Client: How does an antibody grip a helical surface where acidic and basic side chains crowd beside greasy ones? The target is UPF0342 protein EDD71_105161 from Clostridiaceae, possibly just one domain of it.

The target sequence: MSVYDKAHELARALKVAPEVVEYKRALDKIKANEKNKKMVDDFRNKQIEMYKLKMEGKEPSKEQMDAINNLMGIISLNSDIREFLGAEMRFSRLWEDIMKILGDAVDIDLDFGQNK

The starting antibody Fv: VH: EVQLQESGPGLVKPSQSLSLTCTVTGYYNALFIEFNWLRQLPGNKLEWMGYILENGITYYNPSLKRRISITRDTSKNQFFLQLNSVTTEDTATYYCARSGLRKDFGMDYWGQGTSVTVSS VL: DIQMTQTTSSLSASLGDRVTISCRASQDISNQLNWYQQKPDGTVKLLIYYTDFLDSGVPSRFSGSGSGTDYSLTISNLDQDDIATYFCQQSRSTPYTFGGGTKLEIK

Predicted structure:
Amino acid sequence: MSVYDKAHELARALKVAPEVVEYKRALDKIKANEKNKKMVDDFRNKQIEMYKLKMEGKEPSKEQMDAINNLMGIISLNSDIREFLGAEMRFSRLWEDIMKILGDAVDIDLDFGQNK
Amino acid sequence: EVQLQESGPGLVKPSQSLSLTCTVTGYYNALFIEFNWLRQLPGNKLEWMGYILENGITYYNPSLKRRISITRDTSKNQFFLQLNSVTTEDTATYYCARSGLRKDFGMDYWGQGTSVTVSS
Amino acid sequence: DIQMTQTTSSLSASLGDRVTISCRASQDISNQLNWYQQKPDGTVKLLIYYTDFLDSGVPSRFSGSGSGTDYSLTISNLDQDDIATYFCQQSRSTPYTFGGGTKLEIK
Repeated sequence: MSVYDKAHELARALKVAPEVVEYKRALDKIKANEKNKKMVDDFRNKQIEMYKLKMEGKEPSKEQMDAINNLMGIISLNSDIREFLGAEMRFSRLWEDIMKILGDAVDIDLDFGQNK
Repeated sequence: EVQLQESGPGLVKPSQSLSLTCTVTGYYNALFIEFNWLRQLPGNKLEWMGYILENGITYYNPSLKRRISITRDTSKNQFFLQLNSVTTEDTATYYCARSGLRKDFGMDYWGQGTSVTVSS
Repeated sequence: DIQMTQTTSSLSASLGDRVTISCRASQDISNQLNWYQQKPDGTVKLLIYYTDFLDSGVPSRFSGSGSGTDYSLTISNLDQDDIATYFCQQSRSTPYTFGGGTKLEIK
């Protein structure tokens, strides 16, 4: 049985996994409400900004922190957005678990050629 | 590991205010953290009283909203409950608890609880 | 407000038994249902979040199921340490609300 046969079996299992199905459903509910869609888009853009600062070794400004904290407060009241963020977290955990299983099985030294 | 501990007086007179402190220790690395106050009334009745977010925004149970205040001191990793105009019906065990997005807002850390009696 | 109902207030069972505790919500809570264990000394511990995810360190003999308005907690191979009161709780919307609890006793 080929590696490709097993990969297609995994893909079929993913299509029906609760984490994937619920993520898709919650996303569709967000898309159906333009206000919620905008809040989710704004939140993701701010997350991207924070990630870029971390990659550059920088700290966010007070204004940047206030903006994301205020948006977090508004999002916390919205049951559909909280449901979506929860579904995204559960999907991300499933994905990380799968990547860990595959990584452990292959066990390739990714630090090859990097020594201190 | 995250730990929570309630502290405050165990006896309060009717019409006075109940004040409790929750001290939080340990590591947090999570988004959308809620710091909750709860109480257990006679008959095993658990009631969520409210929470405060990391940014200071509060949400209260409507049954208590005119009497309750939750605040925090980020420099000491503490948050506080004040319940005004108490009656004997406020006699309960009070808990603080943490919830957040990582556990779908399940309360994954609780204090041990502190008993409060309201009587003359 | 979403009302949570646990119709069974107490259960008696034997060591090694399998028991199921039911919880019903007054409206659809989209699987945002948590289970807690309260020991006789009053300490509270999260067992299960989002219907069927075990919290860290919870034995696999605990499991959750359900959807919509109907949820359950199953405890297999009952152990002496399982003497406690079990609460369901919805985190769908504020105010968060709890069931009335189910007290488990071992014969």

Consultant: It has to complement the charges while covering the nonpolar patches. The structures and outcomes here are all computed predictions, and real binding may differ. Numbering is sequential along each chain, rather than by an antibody scheme. Antibody residues carry VH or VL; the others are the target's.

Client: What happens with VH phenylalanine 32 to tyrosine plus VL serine 30 to aspartate?

Consultant: This variant underperforms the start in silico by a wide margin. VH Phe32 nestles against Phe43, Met72, Ile75 and Leu85, while VL Ser30 grazes Glu83. A hydroxyl may suit that greasy pocket poorly, and aspartate may repel Glu83, but the variant has no reliable pose and neither change is isolated.

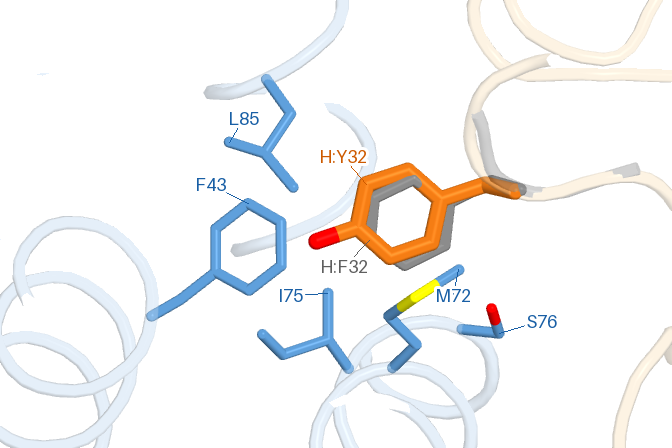
VH phenylalanine 32 to tyrosine by target Phe43, Met72, Ile75, Ser76 and Leu85, with the old side chain gray, the new orange and the target blue. Dashes in these pictures mark polar contacts in a single prediction; some don't hold up in repeat predictions, and the text doesn't count them.

Client: And VH phenylalanine 105 to tryptophan?

Consultant: The modelled interaction gets weaker. VH Phe105, in CDR-H3, lies against Arg82. Tryptophan can also stack on arginine, but this variant's placement is uncertain, leaving the loss unexplained.

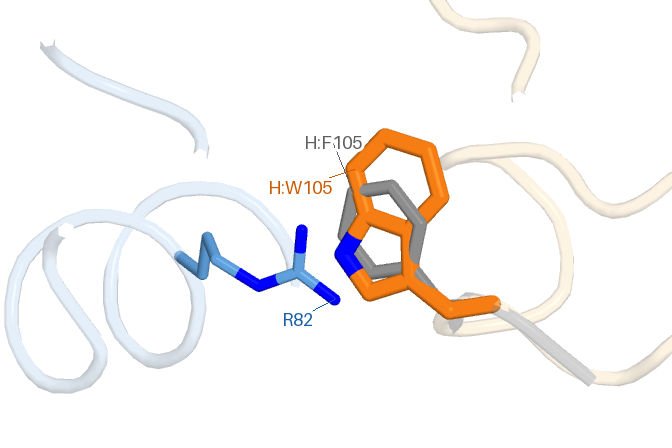
VH phenylalanine 105 to tryptophan near target Arg82, laid onto the earlier design's pose.

Client: What about VH aspartate 104 to asparagine with VL arginine 92 to phenylalanine?

Consultant: The pair badly underperforms in silico. VH Asp104 forms a salt bridge with Arg90, and VL Arg92 forms them with Asp80 and Glu83. Neutral replacements cannot keep these, a plausible cause, though no dependable pose emerges.

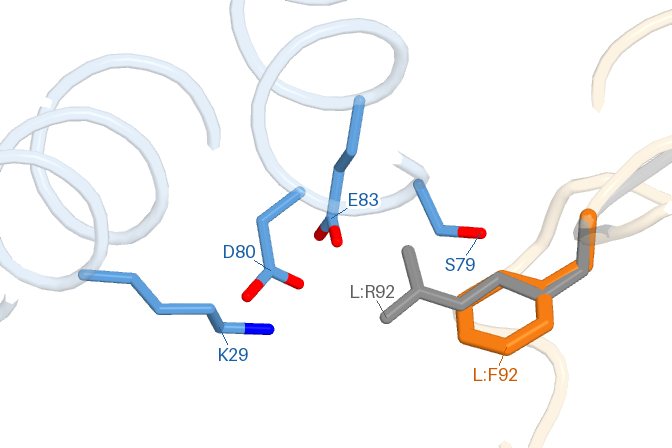
VL arginine 92 to phenylalanine by target Lys29, Ser79, Asp80 and Glu83, laid onto the earlier design's pose.

Client: And VL arginine 92 to phenylalanine alone?

Consultant: It also underperforms in silico, though less severely, again without a trustworthy pose. The arginine's salt bridges and hydrogen bonding with Ser79 apparently outweigh its closeness to the positive Lys29. The milder drop suggests that changing VH Asp104 adds its own cost.

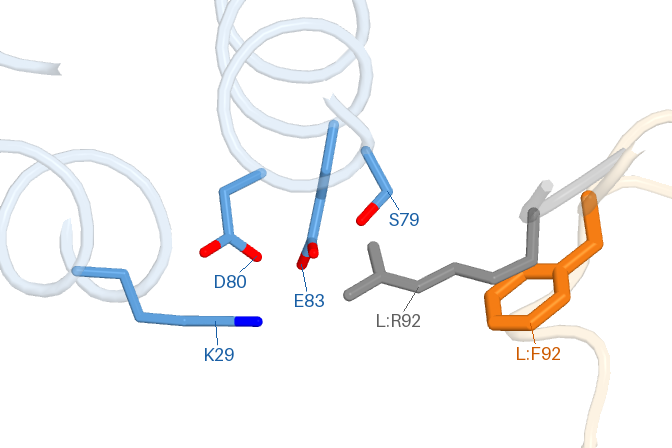
VL arginine 92 to phenylalanine beside target Lys29, Ser79, Asp80 and Glu83.

Client: Suppose VH aspartate 104 to asparagine comes with VL tyrosine 50 to phenylalanine?

Consultant: Then the modelled interaction gets much weaker. VL Tyr50 rests on Glu22 and Arg90 and hydrogen bonds to both. Removing its hydroxyl and the aspartate's charge takes two polar partners from Arg90. With the pose unresolved and neither change made alone, the blame cannot be divided.

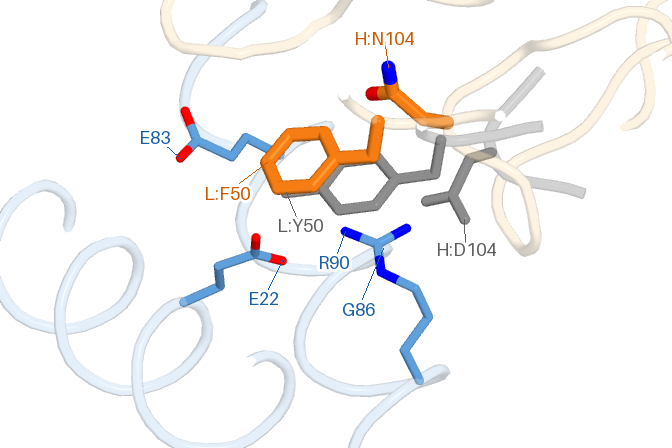
VL tyrosine 50 to phenylalanine and VH aspartate 104 to asparagine among target Glu22, Glu83, Gly86 and Arg90.

Client: How about VH tyrosine 59 to asparagine and VL glutamine 32 to glutamate?

Consultant: In silico, this falls far below the start, which remains the running best. VH Tyr59 covers Leu77, and VL Gln32 brushes Glu83. Lost hydrophobic cover or acid facing acid could each hurt, but no convincing pose is available to judge from.

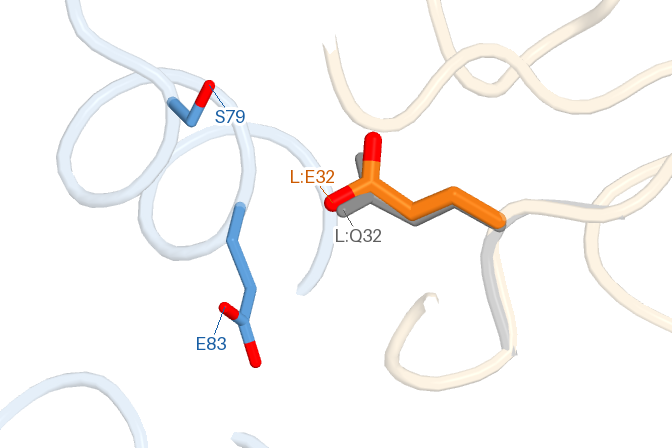
VL glutamine 32 to glutamate near target Ser79 and Glu83, laid onto the earlier design's pose.

Client: What comes of VH tyrosine 28 to lysine with VL threonine 94 to phenylalanine?

Consultant: It outperforms the start in silico, and both changes enter the running best. VH position 28 makes no lasting contact before or after. VL Thr94 makes none either, but phenylalanine reaches Leu77 and Arg82, and the VL Ser91 backbone gains a hydrogen bond to Arg82. The added packing is a plausible explanation, although the lysine may contribute indirectly.

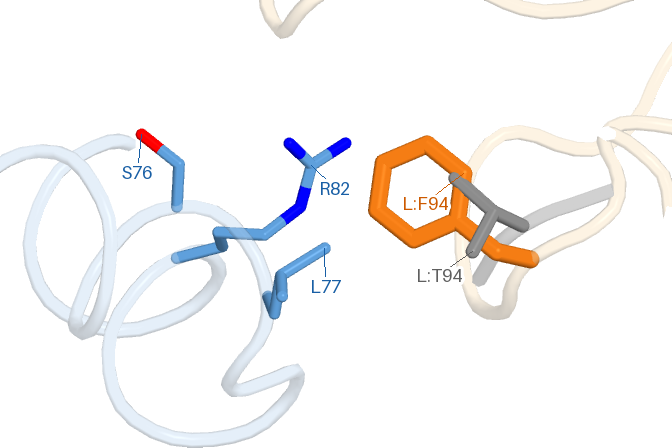
VL threonine 94 to phenylalanine beside target Ser76, Leu77 and Arg82.

Client: And VH arginine 102 to aspartate with VL phenylalanine 53 to tyrosine?

Consultant: The modelled interaction gets stronger, so both carry forward. VH Arg102 touches Met89 but puts positive charge near Arg93. Aspartate gives up that touch and removes the repulsion, while keeping a backbone hydrogen bond to Arg93. VL Tyr53 still lies on Arg90 and now also meets Glu19, hydrogen bonding to it. Either change, or both, could account for the gain.

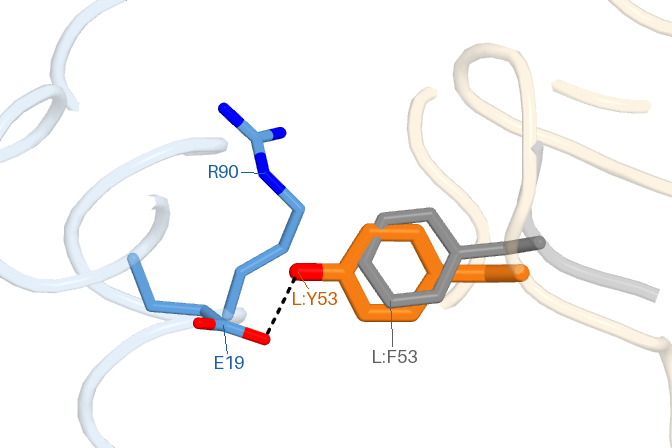
VL phenylalanine 53 to tyrosine with target Glu19 and Arg90.

Client: What does VL tyrosine 50 to serine do?

Consultant: It underperforms the running best in silico, and heavily. Serine has a hydroxyl but hardly reaches Glu22 or Arg90. VH Asp104 also loses its salt bridge to Arg90, and VH Asp102 its bond to Arg93, despite some new packing on Met72 and Met89. The tyrosine seems to organize this whole polar cluster.

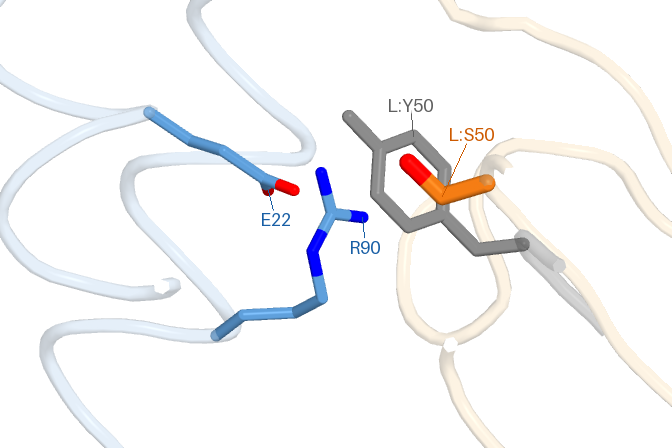
VL tyrosine 50 to serine facing target Glu22 and Arg90.

Client: And VL serine 91 to alanine?

Consultant: The modelled interaction is essentially unchanged, and serine stays. The backbone hydrogen bond to Arg82 fades to a glancing contact, so that bond appears dispensable.

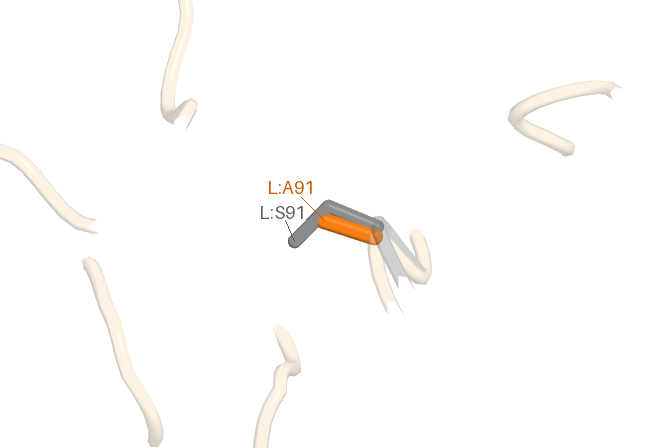
VL serine 91 to alanine, with no target residue near enough to draw.

Client: How does VL asparagine 31 to lysine fare?

Consultant: It outperforms in silico and becomes the running best. Asparagine only skims Glu22, whereas the longer, positive lysine forms a salt bridge with it. VH Leu101 also picks up packing on Met89. This lone change earns the credit, probably through the new charge pair.

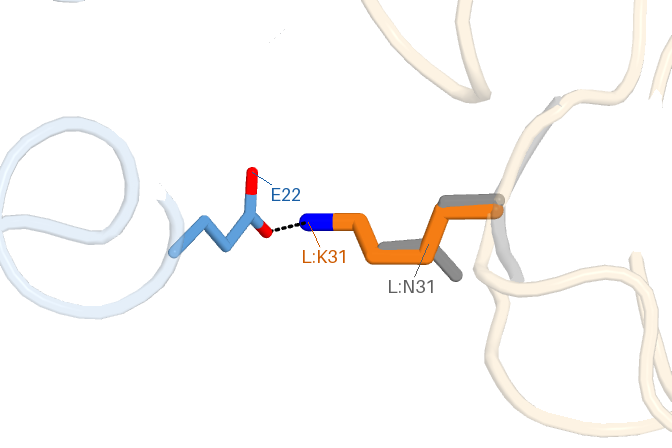
VL asparagine 31 to lysine beside target Glu22.

Client: What about VH phenylalanine 105 to tryptophan on this background?

Consultant: Here it runs level in silico and is not adopted. Either ring lies against Arg82, though VL Ser91 loses its backbone bond there. Given the earlier loss, tolerance for tryptophan seems to depend on the surrounding design.

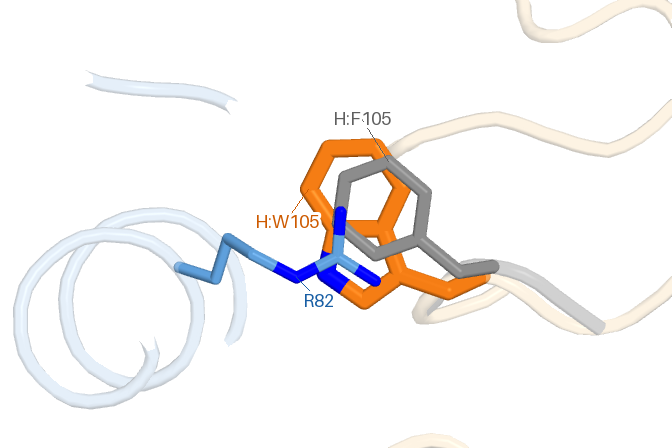
VH phenylalanine 105 to tryptophan against target Arg82.

Client: And VH isoleucine 57 to asparagine?

Consultant: The modelled interaction holds about steady, and isoleucine remains. It sits on Gly73, which asparagine scarcely touches, so this contact probably contributes little.

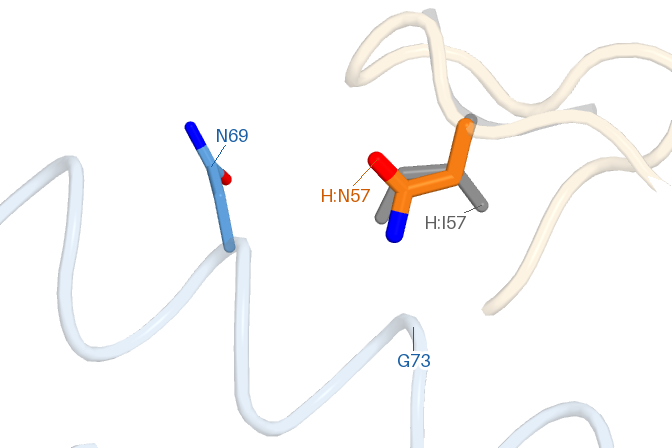
VH isoleucine 57 to asparagine near target Asn69 and Gly73.

Client: What of VL serine 93 to aspartate?

Consultant: It ties in silico, leaving the running best as it is. A faint contact with Ser79 becomes a hydrogen bond, perhaps one that merely replaces a bond to water.

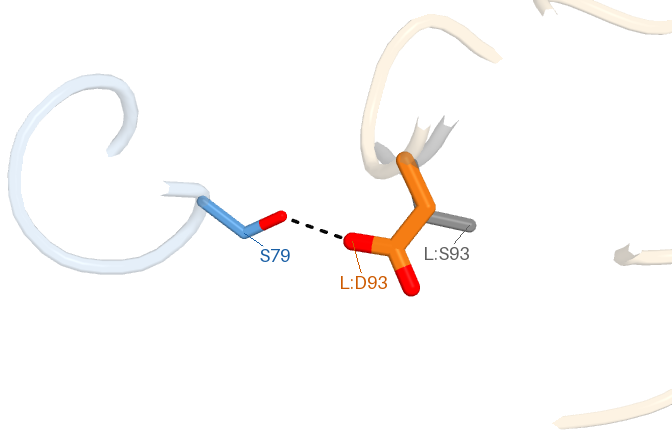
VL serine 93 to aspartate next to target Ser79.

Client: And VH tyrosine 51 to valine with VH phenylalanine 105 to isoleucine?

Consultant: The modelled interaction gets far weaker. Valine loses the tyrosine's light touch on Ser76 and Leu77, and isoleucine barely reaches Arg82. Packing also disappears between VL Phe94 and Arg82 and between VL Tyr50 and Glu22, although VL Tyr53 gains some on Glu19. Arg82 may need flat rings around it, but either change could be responsible.

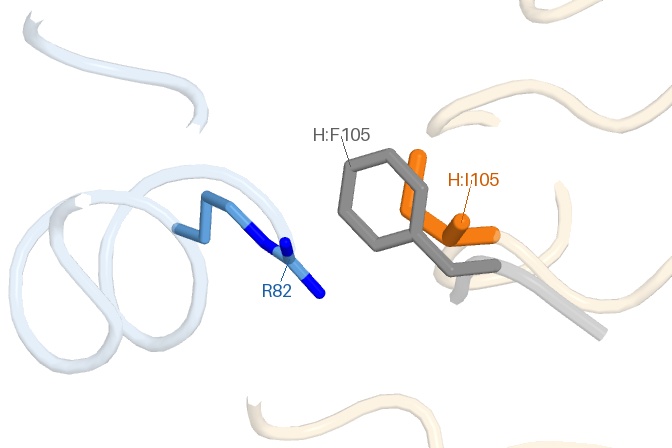
VH phenylalanine 105 to isoleucine near target Arg82.

Client: What if VH phenylalanine 105 to tryptophan joins VL serine 93 to aspartate?

Consultant: Together they match the running best in silico, and neither is kept. Tryptophan still covers Arg82 and aspartate bonds to Ser79, while hydrogen bonds from VL Tyr49 to Arg93 and VL Ser91 to Arg82 drop out. Two neutral changes remain neutral in combination.

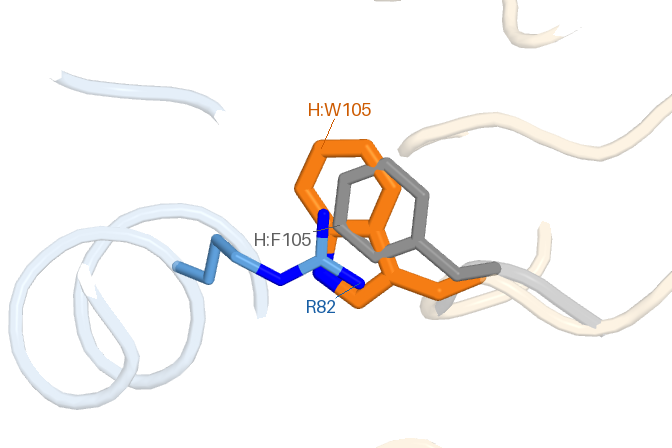
VH phenylalanine 105 to tryptophan beside target Arg82.

Client: Which design is best overall?

Consultant: The one carrying VH Lys28 and Asp102 with VL Lys31, Tyr53 and Phe94. It far outperforms the start in silico, with a confidently predicted interface.

Its sequence: VH: EVQLQESGPGLVKPSQSLSLTCTVTGYKNALFIEFNWLRQLPGNKLEWMGYILENGITYYNPSLKRRISITRDTSKNQFFLQLNSVTTEDTATYYCARSGLDKDFGMDYWGQGTSVTVSS VL: DIQMTQTTSSLSASLGDRVTISCRASQDISKQLNWYQQKPDGTVKLLIYYTDYLDSGVPSRFSGSGSGTDYSLTISNLDQDDIATYFCQQSRSFPYTFGGGTKLEIK

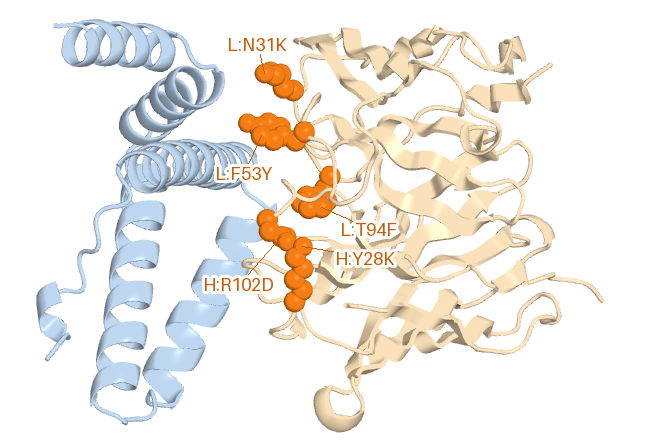
The whole final complex, target pale blue and antibody pale orange, with side chains that differ from the start as orange spheres.

Client: So what does this target want?

Consultant: The predictions favor matched charges supported by aromatic rings. The clearest evidence is for VL Lys31 at Glu22, VL Arg92 at Asp80 and Glu83, and VL Tyr50 spanning Glu22 and Arg90.

Support from paired changes favors an acid at VH 104 for Arg90, no positive charge at VH 102 near Arg93, and tyrosine at VL 53 for Glu19. It also favors phenylalanine at VH 32 in the greasy pocket, and rings at VH 59, VH 105 and VL 94 around Leu77 and Arg82. VH Glu34 and VL Tyr96 bond to Arg82, and VH Leu101 covers Leu85 and Met89, though these three are never varied.

VH 57, VL 91 and VL 93 tolerate the substitutions tried. The predictions argue against shrinking the interface rings, neutralizing salt bridges and, more tentatively, placing acids beside Glu83.